A minibinder against the helicase C-terminal domain of avian hepatitis E virus

The starting design was a 66-residue minibinder that had no well-defined seat on its target, the C-terminal domain of the helicase in the non-structural polyprotein pORF1 of avian hepatitis E virus. All structures here were modelled, and all effects on binding were computed from them rather than measured.

Target sequence: TVSHRCPWDVCIFLRTDYPTITTTSRVLRSVVFTGETIGQKIVFTQVAKQSNPGSITVHEAQGSTFDQTTIIATLDARGLIASSRAHAIVALTRHRERCSVIDVGGVLVEIGVTDAMFNNIEMQLVRPDAAAPA

Starting binder: QLRNPSNAALDSIIEDTARDAIKRNRGDPAGQADDLRRMLRYPYIPSDKMLALVERMYQEAMAKLQ

Modelled complex:
């Protein structure tokens, strides 16, 4: 369970799988599709890991949390992602602040991982009360 | 957000993926075209050079189907 650290946009994405999920995070928009490479690179296969120095697989990332990540989804991962949404969920729940998604070939789009999904205006309506600004 | 026109990391990812599509579908131009079309349908801010490369590879695969 990642309800205390999971950014709001990720929680909205997860409601399909975890309808009652909430978060205390103050980060509203964390997942971006800018093509930039930031933080820890996360890939889905050993083949992709060999092509991306400094990356780790989703299995290796499980249980770890990072301030920033980059998810790199290549065509060789299509079957894995399509057969198990859990892999994408693990990948999207590793960051606290920002996650750049590089989805070459659109393999994550097929399961709803899109810029439009993470730009959902309703995310602002479920934000918990924040402490007064300093 | 400001794009770096020579983002070498993203260019490398795109080029490697396109070359893999060709290799994994050796002898199967229809499979090659399908994989390359997916890349072109869902672009992620590639450089103009890499977009042109993928488009060229796609057109070459399509030509073999005719």
């Amino acid at each position: 369970t990642v309800s205390h650290r999971c950014p709001w946009d990720v929680c909205i994405f997860l409601r399909t799988d975890y309808p009652t999920i909430t978060t205390t995070s103050r980060v509203l928009r964390s997942v971006v599709f800018t093509g930039e490479t930031i933080g820890q690179k996360i890939v889905f296969t050993q083949v992709a890991k060999q092509s991306n120095p400094g990356s780790i697989t989703v299995h290796e990332a499980q249980g770890s949390t990072f301030d920033q990540t980059t998810i790199i989804a290549t065509l060789d991962a299509r079957g894995l992602i399509a057969s198990s949404r859990a892999h994408a969920i693990v990948a999207l729940t590793r960051h606290r602040e920002r996650c750049s998604v590089i989805d070459v070939g659109g393999v994550l789009v097929e399961i709803g991982v899109t810029d439009a999904m993470f730009n959902n205006i309703e995310m602002q309506l479920v934000r918990p009360d924040a402490a007064a600004p300093a | 957000q400001l794009r770096n026109p020579s983002n070498a990391a993203l260019d490398s990812i795109i080029e490697d993926t396109a070359r893999d599509a060709i290799k994994r579908n050796r002898g199967d131009p229809a499979g090659q075209a399908d994989d390359l079309r997916r890349m072109l349908r869902y672009p992620y801010i590639p450089s103009d050079k890499m977009l042109a490369l993928v488009e060229r590879m796609y057109q070459e695969a399509m030509a073999k189907l005719q």

Each mutant was made from the best binder so far, called the reference, and compared with it.

The first mutant swapped D to H at position 35 and R to K at position 38, both in the second helix and neither with a reliable target partner. For binding, the pair was predicted to be inferior to the reference. The binder's placement stayed uncertain, so no contact could explain the loss.

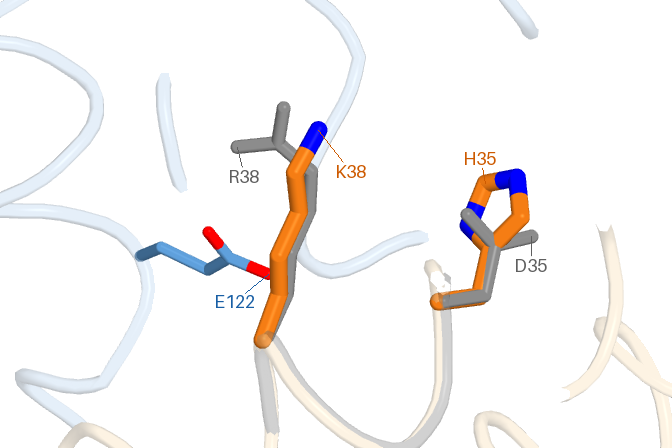
D to H at 35 and R to K at 38, with the old binder laid onto the new pose, old side chains gray, new ones orange and target E122 blue. Throughout, dashed lines are the polar contacts of just the one model drawn; the discussion ignores those that don't recur across predictions.

Another mutant combined N to H at position 7, in the opening loop, with M to D at position 39, in the second helix. Neither old residue had assignable contacts. The swaps were predicted to reduce affinity. No clear binding mode emerged, and the cause remained open.

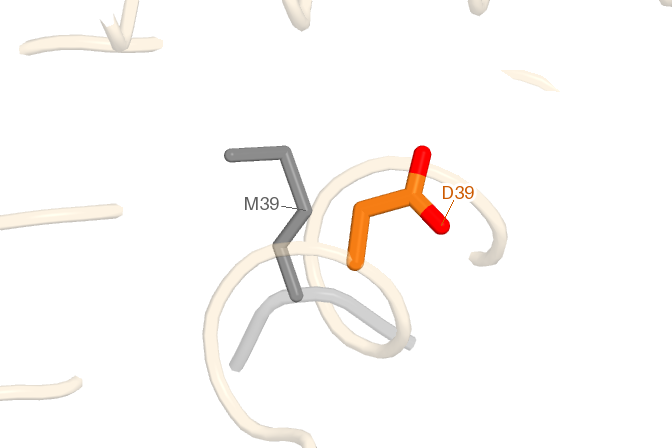
M to D at 39, with the old binder laid onto the new pose and no target residue near enough to draw.

L to P at position 10 altered an opening-loop residue that also had no established partner. The modelled interaction became stronger, and this mutant became the reference. The binder now had a defined seat, with its P10 against target I102. Proline restricts the backbone and may have helped settle the loop.

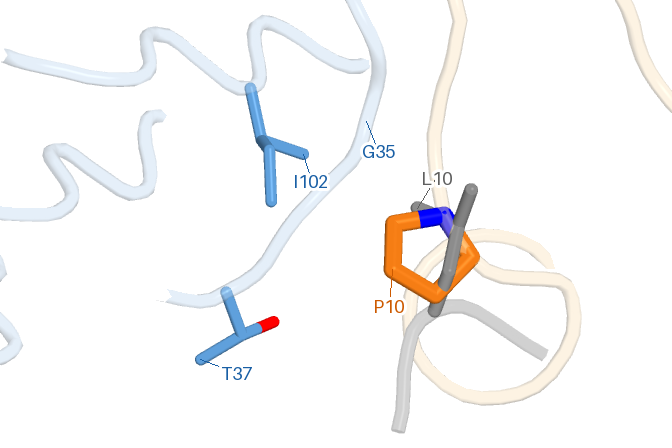
L to P at 10, with target G35, T37 and I102.

Next came N to K at position 7 and R to Y at position 24. Binder N7 had grazed target F33 and D115, while R24, in the first helix, leaned on target L75. The mutant was computed to be far less sticky, and its placement became uncertain. Either swap could have been responsible.

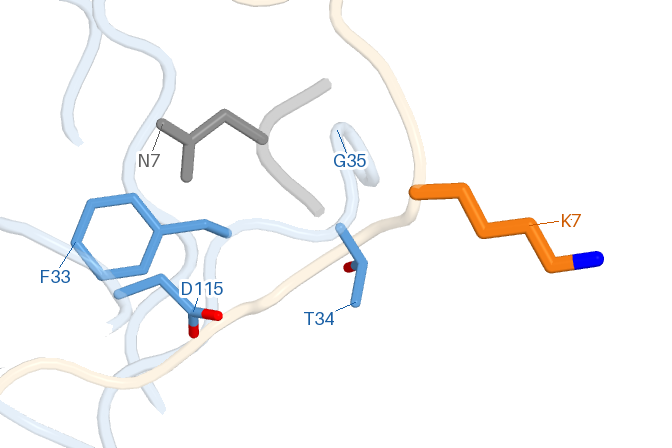
N to K at 7, laid onto the earlier pose, with target F33, T34, G35 and D115.

L to F at position 2 was paired with D to F at position 35. Binder L2 had no lasting partner, whereas D35 lay against target L75. The complex was expected to form far less readily, and no reliable arrangement was found. Phenylalanine usually suits a leucine neighbour, but there may have been no room for its ring.

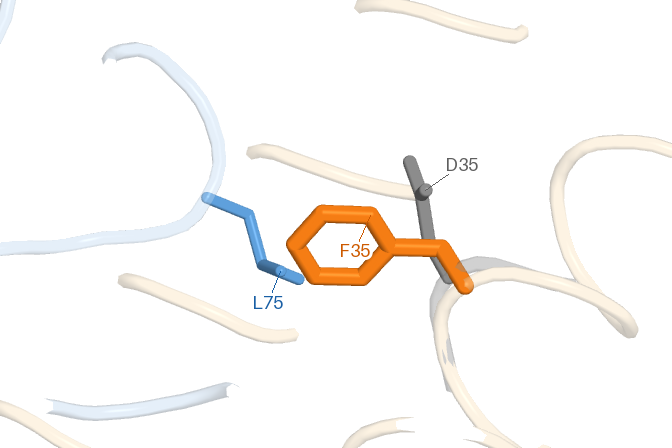
D to F at 35, laid onto the earlier pose, with target L75.

S to D at position 6 and R to P at position 24 replaced a serine hydrogen-bonded to target D115 and the arginine beside target L75. Predicted binding was far inferior to that of the reference, and the binder lost its seat. Aspartate may have repelled D115, and proline may have disturbed the first helix.

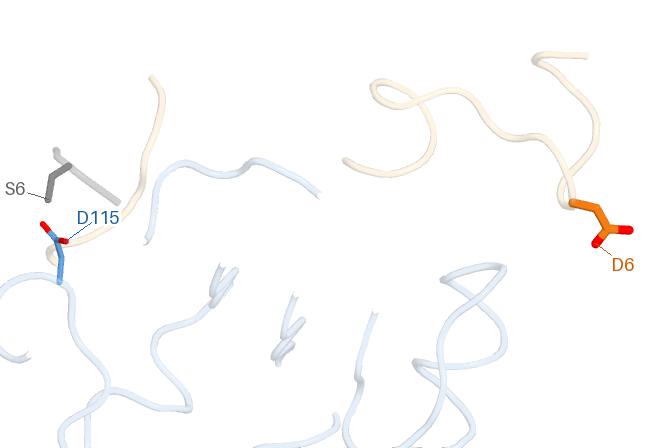
S to D at 6, laid onto the earlier pose, with target D115.

The same serine, still bonded to target D115, was then swapped S to K at position 6, along with P to M at position 46, a loop site without a regular partner. The pair was predicted to enhance affinity greatly and was carried forward. Neither new side chain held on to the target, but the opening loop shifted. Binder Q1 gained a hydrogen bond to the backbone of target F33, and binder N7 bonded to target T34 and, backbone to backbone, to G35. Binder A8 lost its backbone bond to F33, and P10 left target I102. The benefit was probably indirect and could not be assigned to either swap.

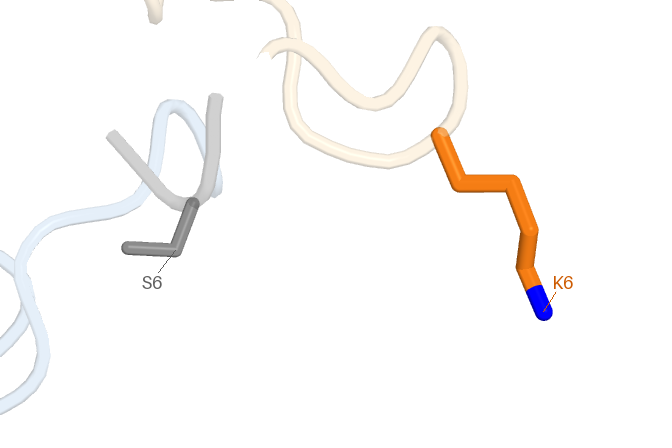
S to K at 6, with the old binder laid onto the new pose and no target residue within drawing range.

P to S at position 5 came with T to P at position 17. Binder P5 had no consistent contact, while T17, in the first helix, rested on target L75 and V104. The computed interaction was weaker. S5 stayed unengaged and P17 met target T74 and V104. Binder A9 reached target G35, but binder Q1 lost its hydrogen bond and I14 left V104. Proline, lacking a backbone NH, plausibly distorted the helix.

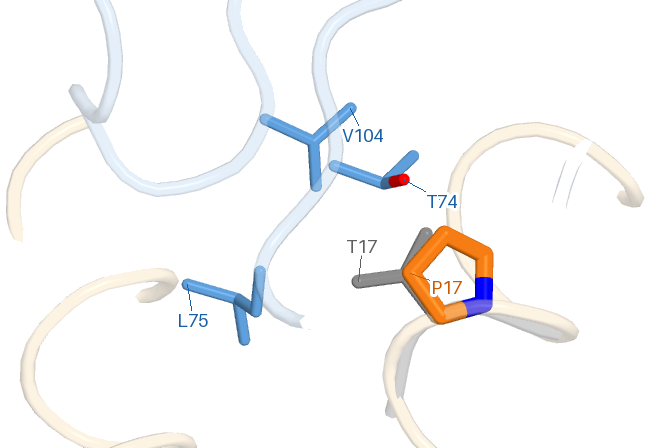
T to P at 17, with target T74, L75 and V104.

The next swaps were R to V at position 38 and Y to N at position 42. Binder R38 had formed a salt bridge with target E110 while lying against L75 and the like-charged R78. Binder Y42, in a loop, had covered target G105, G106 and V109. The mutant was modelled as far less sticky, with no settled position. Losing the charge pair, the flat ring over the glycines, or both was the likely cause.

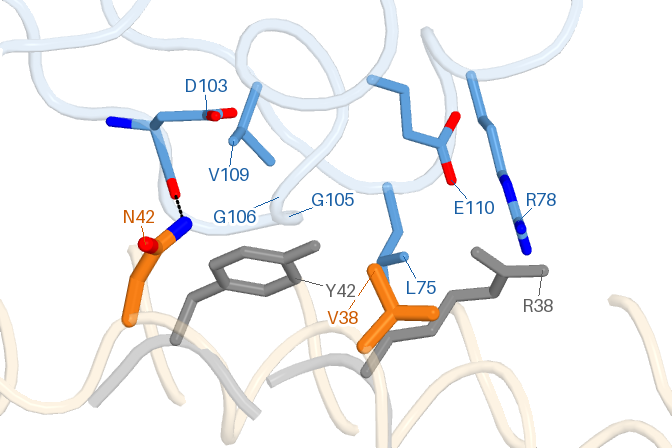
R to V at 38 and Y to N at 42, with target residues including R78, G105, G106, V109 and E110.

I to A at position 13 shortened a first-helix side chain touching target I72 and I102, while R to H at position 38 replaced the partner of target E110. The complex was predicted to form far less readily and had no dependable geometry. Both nonpolar burial and charge pairing probably suffered.

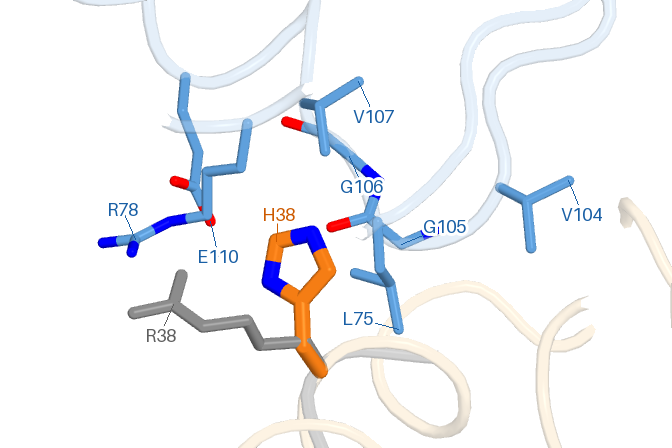
R to H at 38, laid onto the earlier pose, with target residues including L75, R78 and E110.

T to I at position 17 and D to I at position 35 changed residues that both touched target L75, with T17 also meeting V104. Expected binding was far inferior, and the binder could not be placed reliably. Matching nonpolar neighbours with more hydrocarbon was apparently not enough, perhaps because the bulkier side chains crowded L75.

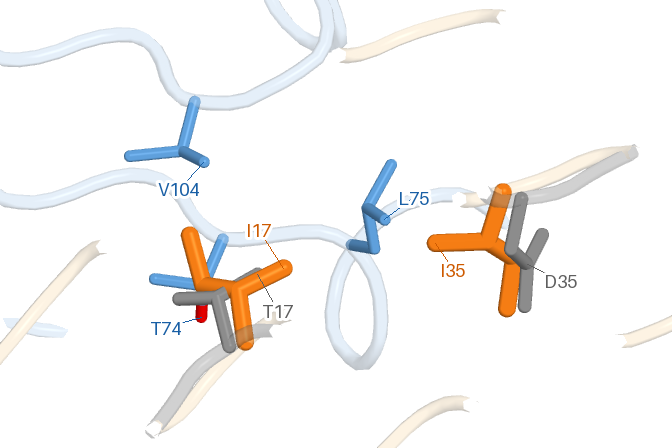
T to I at 17 and D to I at 35, laid onto the earlier pose, with target T74, L75 and V104.

D to E at position 34, a second-helix site with no persistent contact, accompanied Y to R at position 44, where the loop tyrosine had rested on target F33. The pair was predicted to enhance affinity and entered the reference. Neither new residue engaged the target steadily, and the hydrogen bonds from binder Q1 to target F33 and binder N7 to target T34 disappeared. The contacts did not explain the gain.

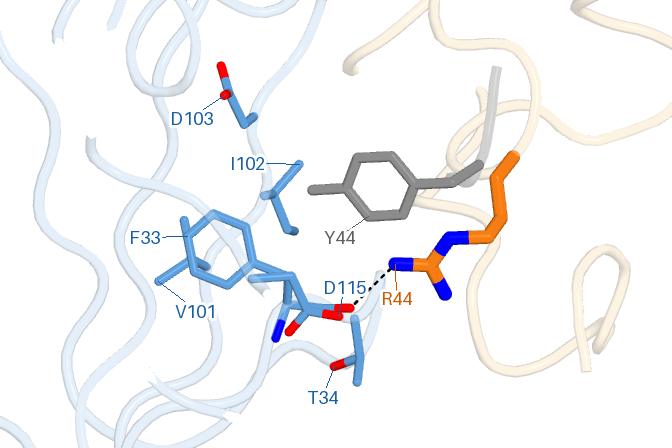
Y to R at 44, with target residues including F33, I102, D103 and D115.

R to H at position 38 was then made alone, replacing the arginine that bridged to target E110 and lay along L75 and R78. The modelled interaction was far weaker. H38 touched R78 and hydrogen-bonded to both R78 and E110, but the salt bridge and the L75 contact were gone. Hydrogen bonds from a shorter, mostly neutral side chain seemingly could not replace arginine's reach and charge.

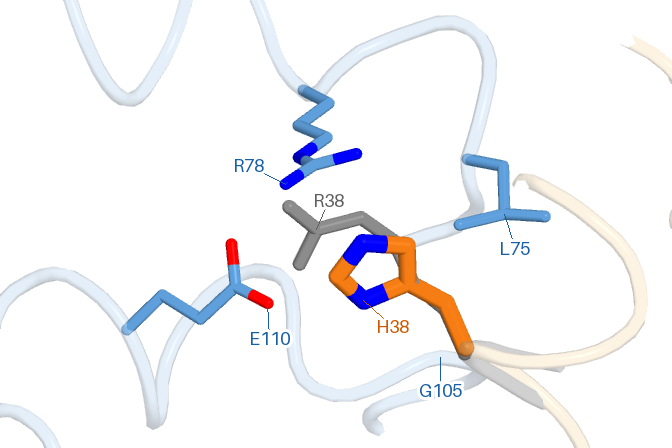
R to H at 38, with target L75, R78, G105 and E110.

D to N at positions 16 and 20 neutralized two first-helix acids. Binder D16 had brushed target S51, and D20 had sat near the like charge of target D76. The mutant was computed to be about as sticky as the reference and was not kept. N16 settled against S51, N20 skimmed target V47 and S51, and binder P10 met target T37. The repulsion from D76 had presumably cost little.

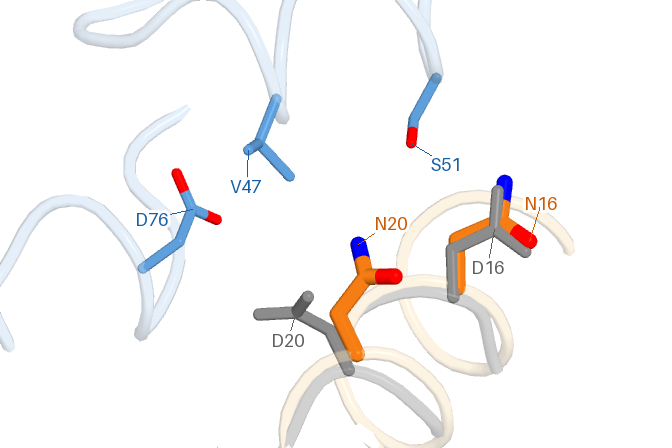
D to N at 16 and 20, with target V47, S51 and D76.

R to K at position 24 exchanged the arginine, by now resting on target D76, for another cation. The complex was expected to form far less readily, and its geometry became uncertain. Since the charge was unchanged, arginine's length or flat guanidinium group probably mattered.

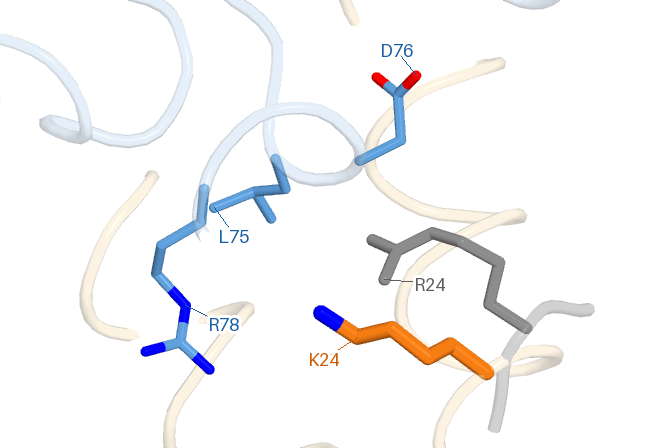
R to K at 24, with target L75, D76 and R78.

N to D at position 7 was combined with R to K at position 38. Binder N7 had shared a backbone hydrogen bond with target G35, and R38 still met target L75, R78 and E110. Predicted binding was far inferior, with no clear seat. Lysine may have imitated arginine poorly, although the new loop charge could also have been responsible.

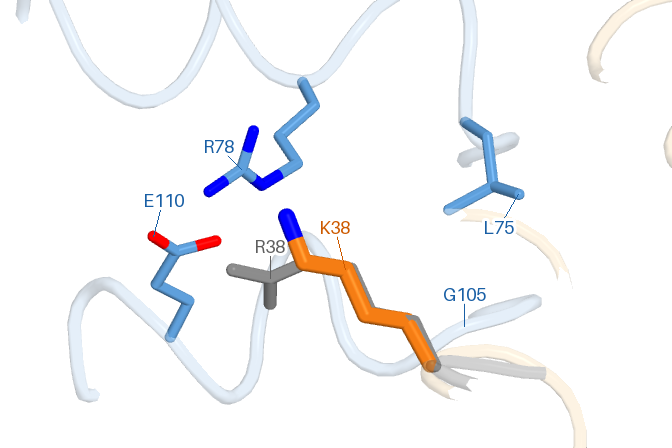
R to K at 38, laid onto the earlier pose, with target L75, R78, G105 and E110.

The best design overall carried S to K at position 6, L to P at 10, D to E at 34, Y to R at 44 and P to M at 46. It was predicted to bind far better than the start, through a well-defined interface.

Final binder: QLRNPKNAAPDSIIEDTARDAIKRNRGDPAGQAEDLRRMLRYPRIMSDKMLALVERMYQEAMAKLQ

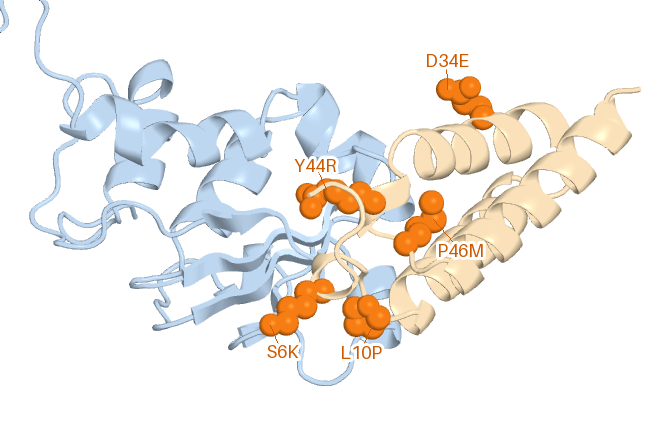
The final complex, with the target pale blue, the binder pale orange and side chains that differ from the start as orange spheres.

The predictions favored a binder that covered the target's nonpolar patch. Binder A9 and I45 met target I102, I13 met I72, and I14, T17 and M39 gathered on V104, with T17, D35 and M39 around target L75. At the edges they favored arginine at binder position 24, beside target D76, and at 38, paired with target E110, each supported by a single swap. Paired swaps suggested keeping tyrosine at 42 over the target's glycines, a sizeable nonpolar residue at 13, and compact side chains at 17 and 35. In the opening loop, proline was favored at 10, and binder N7 supplied a backbone bond to target G35.

The predictions argued against proline in the first helix, extra bulk beside target L75, and substitutes for either interface arginine, even lysine. None of the retained swaps touched the target steadily in the final model, which suggested preserving the contact residues and seeking gains in the loops and other positions around them.